Nanobody variants against a UPF0033 domain-containing protein

The target was a UPF0033 domain-containing protein from Gammaproteobacteria: MSEEIVDARNLLCPMPVIKIQNAVLKAEAGQKISIMCTDPGVKNDIPAWCRINGHNIESIKESGSIITIIVEVCNHS

The starting binder was a nanobody, numbered sequentially rather than by an antibody scheme: QLQLVESGGGLVQAGGSMRLSCAASRNLYLIGLGWHRQAPGKQRELVAKIFEDYTRYADSVKGRFTISRDNTKNTVYLQMNSLKVEDTAVYYCAAFDFREFEKYWGQGTQVTVSS

Predicted structure:
């Protein structure tokens, strides 16, 4: 099981959402993408993007100023 | 608001080709674009998506369909080659605006592939 890692640290919205979209565009269904972020807005924006586009949020973890979100790519959107 | 108008659908024989067009009412900056389709009695499914240089295709159309965009015409295209009867569906243009965080749909265009 491969997990793609995406670095979106020090980027403001909408840039982390654009980076997750671009990773999802290249991914297969069932693939997990881990994105590292520092903009707290991602906790709202990435789940909203996933909901609108049919992907799952597996986890959101915070360590210091870094917010790590794992997205599971789904086939239906 | 973003309006999407599809064109180019119609009747085509299996093995044939067809190109769909979708004109957007404004420029495509920070807009992700795609095509979906819905056959009678089936759920709507993704066909292809494009944002900048990145594309994604449904497995059922890989190698046969190509999505592209022309930013000067605010238009996204779907080139459909080697068409099969199972490609028969209403095809919808879709857009996601990253500034407004909103998704928009066209009215759809019928594609019918006859054997």
């Amino acid at each position: 099981m491969s997990e793609e890692i995406v670095d979106a640290r020090n980027l403001l919205c909408p840039m982390p959402v654009i980076k997750i979209q671009n990773a999802v565009l290249k991914a297969e269904a069932g693939q997990k993408i881990s994105i590292m972020c520092t903009d707290p807005g991602v906790k709202n924006d990435i789940p909203a993007w996933c909901r609108i586009n049919g992907h799952n949020i597996e986890s959101i973890k915070e360590s210091g100023s870094i917010i790590t979100i794992i997205v599971e790519v789904c086939n239906h959107s | 608001q973003l309006q999407l108008v599809e064109s180019g659908g119609g009747l085509v024989q299996a093995g044939g080709s067809m190109r769909l067009s979708c004109a957007a009412s404004r420029n495509l900056y920070l807009i992700g674009l795609g095509w979906h389709r819905q056959a009678p009695g089936k759920q709507r499914e993704l066909v292809a998506k494009i944002f900048e240089d990145y594309t994604r295709y449904a497995d059922s159309v890989k190698g046969r369909f190509t999505i592209s965009r022309d930013n000067t015409k605010n238009t996204v295209y779907l080139q459909m080659n080697s068409l099969k009867v199972e490609d028969t569906a209403v095809y919808y243009c879709a857009a996601f605006d990253f500034r407004e965080f909103e998704k928009y749909w066209g009215q759809g265009t019928q594609v019918t592939v006859s054997s």

All structures and outcomes reported here are computed predictions that have not been verified by measurement.

In trial 1, the predicted affinity of the F101E variant came out behind that of the starting design, which remained the running best. F101, in the binder's CDR3, had rested against target residues V17, D45, A48 and W49. With glutamate there, the binder could not be placed reliably. A negative charge was probably ill suited to a largely nonpolar patch that already held an aspartate.

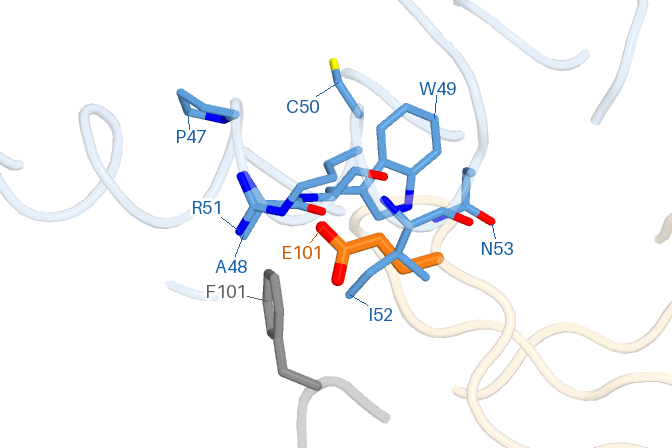
F101E laid onto the earlier pose, with the old side chain in gray, the new one in orange and target residues, including A48, W49 and I52, in blue. Here and below, any dashes link polar atoms that lie close in one sampled model; the text counts only contacts that most of the models share.

In trial 2, Y54I raised predicted binding and was carried forward. The CDR2 tyrosine had touched N22 and K26 on a target helix. Isoleucine kept these contacts and added target L25, while binder F101 gained contact with target I52. The branched aliphatic side chain may have fitted against the leucine more readily than the tyrosine ring did.

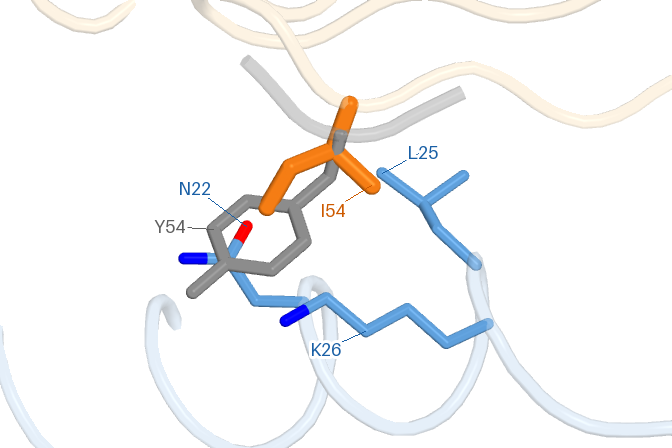
Y54I with target residues N22, L25 and K26.

The F51R variant of trial 3 showed reduced binding in the prediction and was set aside. F51, in CDR2, had lain against target I18 and Q21, whereas the arginine variant gave no dependable model of the complex. A long, charged side chain was probably hard to accommodate beside the target's isoleucine.

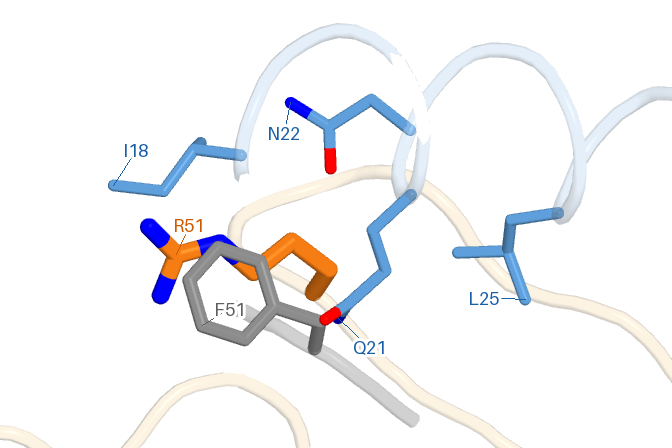
F51R with target residues I18, Q21, N22 and L25.

In comparison to the running best, the binder carrying K103N in trial 4 showed a large loss of predicted affinity. K103, in CDR3, had leaned on target I52, and its replacement left the binding geometry uncertain. Asparagine lacks both the long hydrocarbon stem and the positive charge of lysine, and either could have mattered. Lysine was retained.

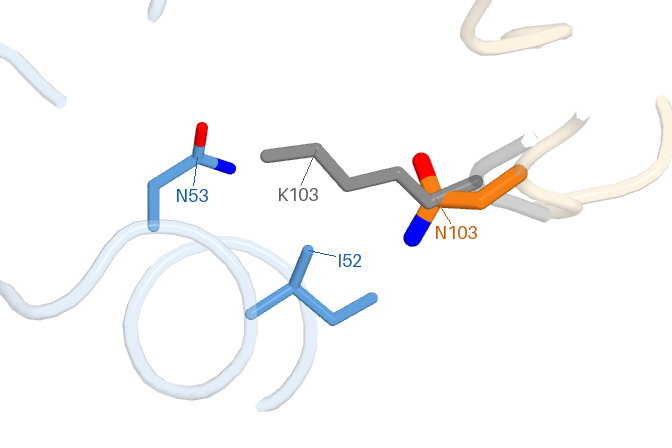
K103N with target residues I52 and N53.

Trial 5 introduced F51Q, whose modelled binding was probably indistinguishable from that of the running best. Glutamine exchanged the ring's packing against target I18 and Q21 for a hydrogen bond to Q21. Binder R56 gained a salt bridge with target E28 and moved a backbone hydrogen bond from target V24 to L25, while binder F101 lost target I52. These changes may have offset one another, and phenylalanine was kept.

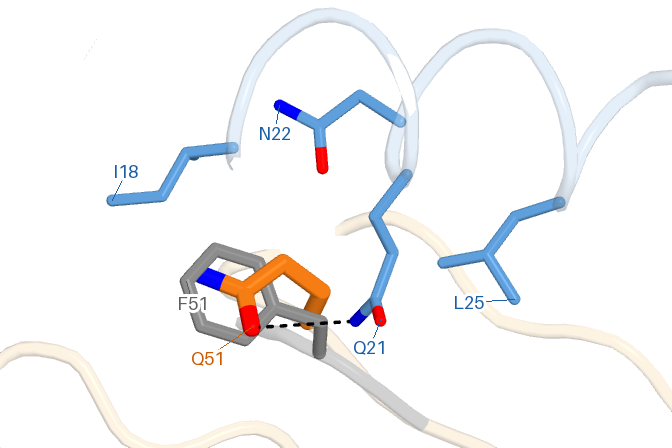
F51Q with target residues I18, Q21, N22 and L25.

With K103E present in trial 6, the binder's hold on the target was predicted to loosen greatly, and the mutation was dropped. The lysine that had met target I52 gave way to an opposite charge, and no trustworthy pose emerged. Since neutral asparagine had also fared badly, loss of the lysine was a likelier explanation than the new negative charge alone.

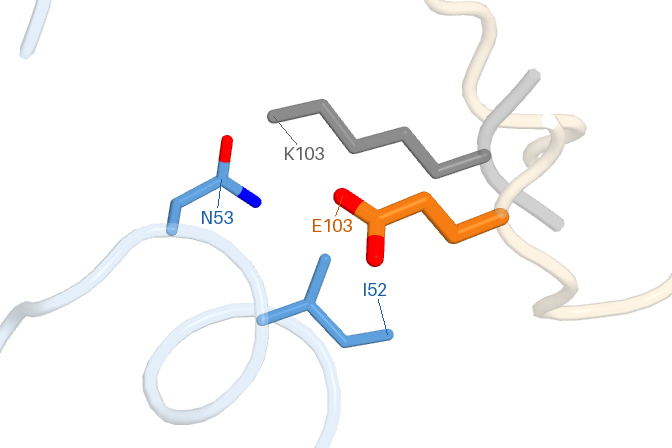
K103E with target residues I52 and N53.

In trial 7, the computed affinity of the R56K variant came out about even with the running best. Like the CDR2 arginine, lysine donated hydrogen bonds to the target backbone at V24 and A27 and lay against L25. It also bonded to target N75, without evident benefit. Either long, positively charged donor appeared able to serve here, and arginine stayed.

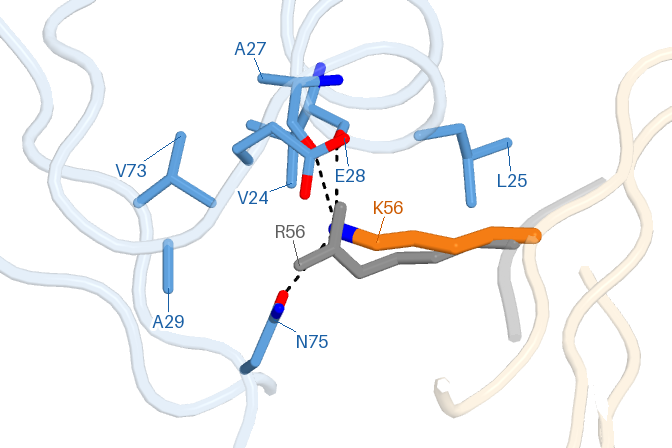
R56K with target residues including V24, L25, A27 and N75.

In trial 8, K49L increased predicted binding, making K49L/Y54I the running best. The CDR2 lysine had contacted target L25 and, in the preceding design, formed a hydrogen bond to target N53. Leucine kept only the L25 contact, and binder F101 lost touch with target I52. The contacts alone did not explain the gain, but leucine may have covered the nonpolar L25 without the cost of partly burying a charge.

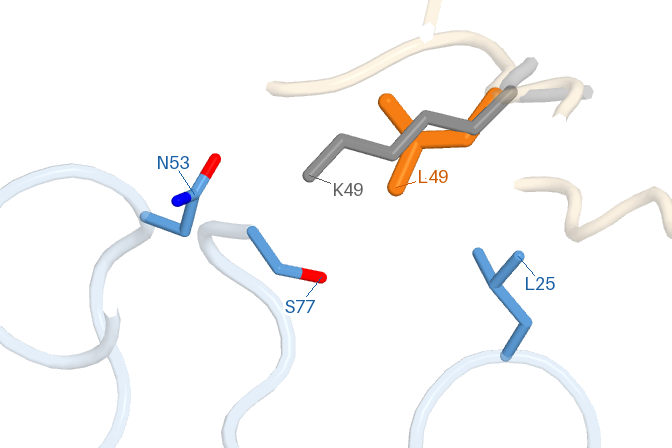
K49L with target residues L25, N53 and S77.

The I54D variant of trial 9 showed sharply reduced binding in the model and was not kept. Isoleucine had spanned target N22, L25 and K26, but the aspartate variant could not be positioned with confidence. Although aspartate might in principle pair with K26, its short, charged side chain was probably a poor partner for L25.

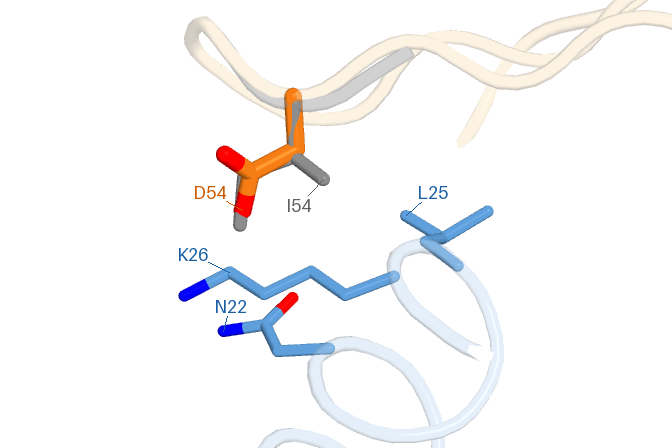
I54D laid onto the earlier pose, with target residues N22, L25 and K26.

Compared with the running best, the binder carrying G32T in trial 10 showed a large gain in predicted affinity. The CDR1 glycine had only grazed target Q21, whereas threonine both packed against it and formed a hydrogen bond with it. The small side chain plausibly filled a gap while offering a hydroxyl to the glutamine amide. G32T/K49L/Y54I became the running best.

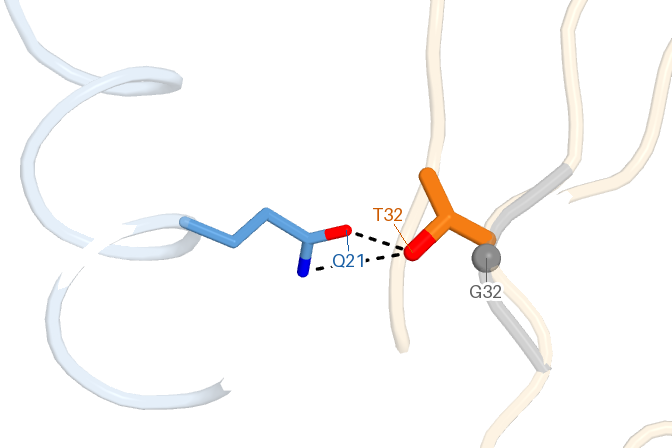
G32T with target residue Q21.

Trial 11 introduced F96N, which was predicted to bind far more loosely than the running best and was discarded. F96, in CDR3, had sat against W49 and I52 on a target helix. With asparagine, the arrangement of the complex was uncertain. A small polar amide probably could not replace the broad hydrophobic face that the ring presented to these residues.

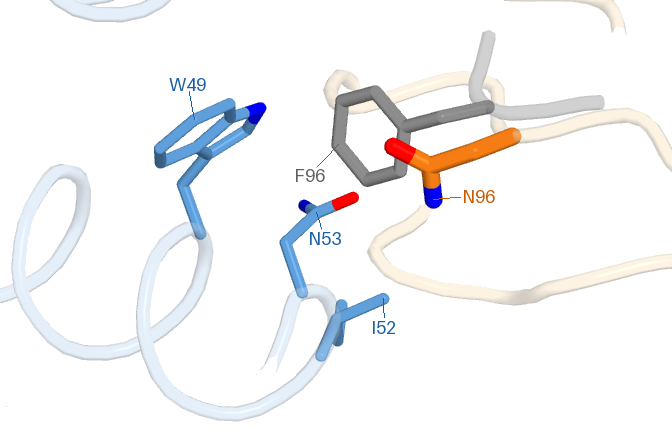
F96N with target residues W49, I52 and N53.

With F98P in place in trial 12, the binder's grip was expected to weaken greatly, so phenylalanine was retained. This CDR3 ring had covered target V17, I18 and Q21, while proline merely brushed P14, V17 and I18. New contacts from binder L30 to target I18 and from binder R99 to target P14 did not compensate. Lost hydrophobic packing was the likely cause, and proline may also have constrained the loop.

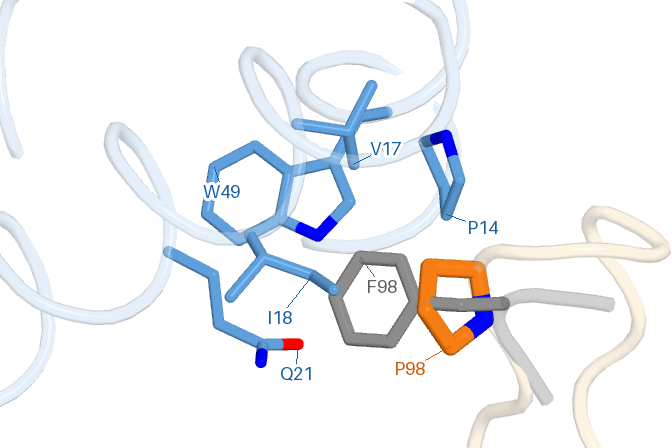
F98P with target residues P14, V17, I18, Q21 and W49.

In trial 13, the predicted affinity of the I54W variant came out far behind the running best, and isoleucine stayed. Tryptophan touched only target K26, giving up N22 and L25. The bulky indole was probably unable to settle against the helix as isoleucine had, suggesting that hydrophobic character alone was insufficient at this position.

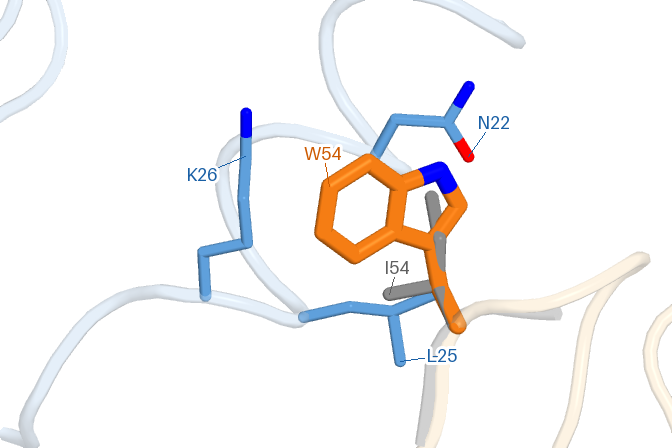
I54W with target residues N22, L25 and K26.

In trial 14, F51S lowered predicted binding severely and was rejected. In the running best, phenylalanine contacted target I18, Q21 and N22, whereas serine offered only a hydrogen bond to Q21. Glutamine had bonded to the same residue without a penalty, so serine may have been too small to fill the space. That comparison was imperfect, because glutamine had been tested before the binder acquired G32T and K49L.

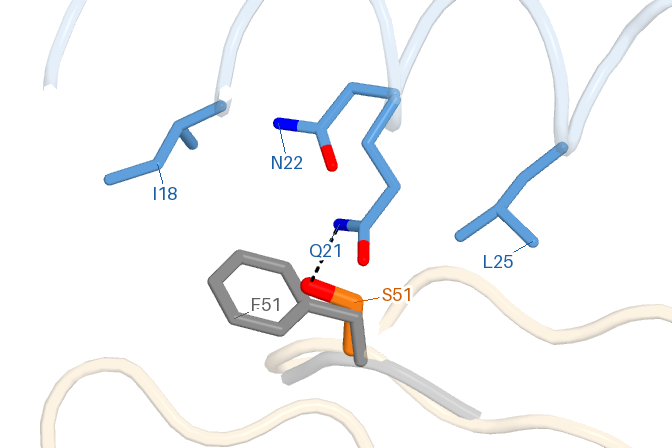
F51S with target residues I18, Q21, N22 and L25.

The I54F variant of trial 15 showed reduced computed binding and was not carried forward. Phenylalanine reached target N22, L25 and K26 just as isoleucine had, but binder R56 lost the hydrogen bond it made to the target's L25 backbone in the running best. The ring may have disturbed this neighbouring interaction. Together with the tyrosine and tryptophan results, this suggested a preference for a compact aliphatic side chain.

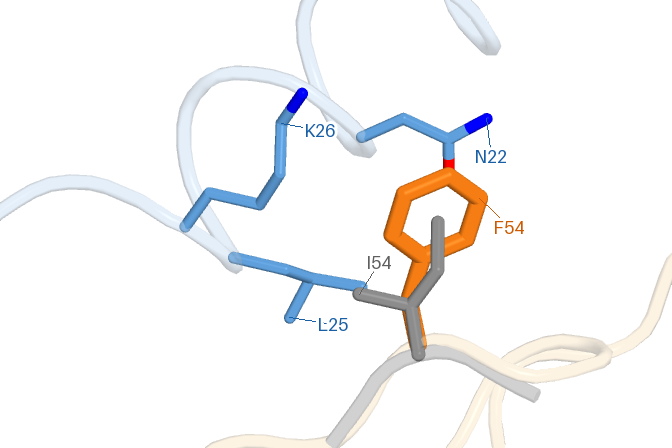
I54F with target residues N22, L25 and K26.

Relative to the running best, the binder carrying T32E in trial 16 showed a large loss of modelled affinity. Glutamate still lay against target Q21 but lacked threonine's hydrogen bond to it. The longer side chain probably also brought an unpaired charge into a space better suited to a small, neutral group. Threonine was kept.

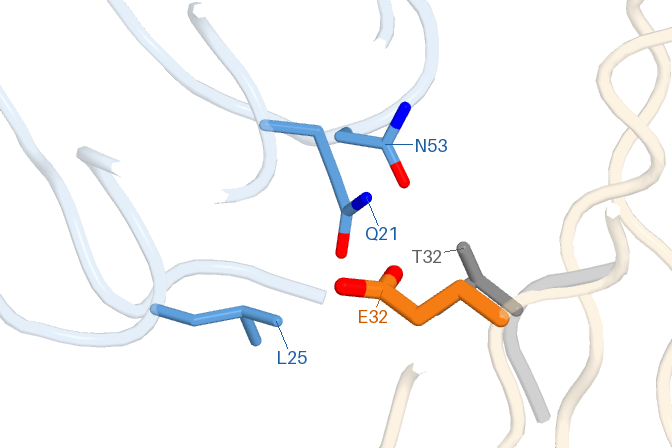
T32E with target residues Q21, L25 and N53.

Trial 17 introduced F101M, whose predicted binding was about the same as that of the running best. In that design, phenylalanine contacted target V17, D45, A48, W49 and, once again, I52. Methionine kept V17, D45 and W49, while binder L46 gained contact with target H76. A flexible hydrophobic side chain apparently substituted for the ring where glutamate had not, but it brought no clear advantage and was not adopted.

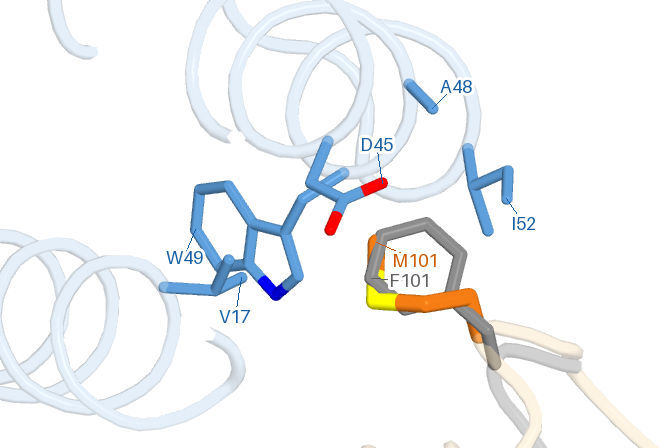
F101M with target residues V17, D45, A48, W49 and I52.

The best design overall was G32T/K49L/Y54I, which had a confidently modelled interface and was predicted to bind far better than the starting nanobody: QLQLVESGGGLVQAGGSMRLSCAASRNLYLITLGWHRQAPGKQRELVALIFEDITRYADSVKGRFTISRDNTKNTVYLQMNSLKVEDTAVYYCAAFDFREFEKYWGQGTQVTVSS

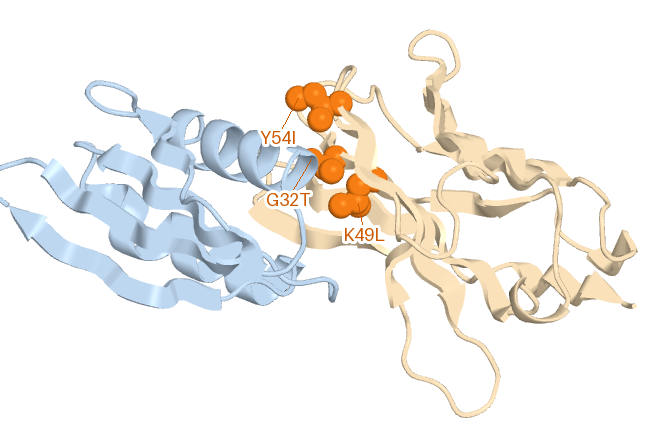
The final complex, with the target in pale blue, the binder in pale orange and the side chains of G32T/K49L/Y54I as orange spheres.

Taken together, the predictions favored a binder that covered the target's helices with hydrophobic side chains, supported by well-placed hydrogen bonds. In CDR3, this meant F96 against target W49 and I52, F98 against target V17, I18 and Q21, and phenylalanine or methionine at 101. Lysine was preferred at binder position 103, where in the final design it touched target I52 and formed a hydrogen bond to target N53. In CDR2, the predictions favored aliphatic L49 and I54 around target L25, with arginine or lysine at 56 to bond to the target backbone. Target Q21 was best served by the binder's small, polar T32 together with F51, although glutamine at 51 was tolerated in an earlier background.

The changes to avoid in the binder, according to the predictions, were acidic residues at 32, 54, 101 and 103, asparagine at 96 or 103, proline at 98, arginine or serine at 51, and aromatic rings at 54.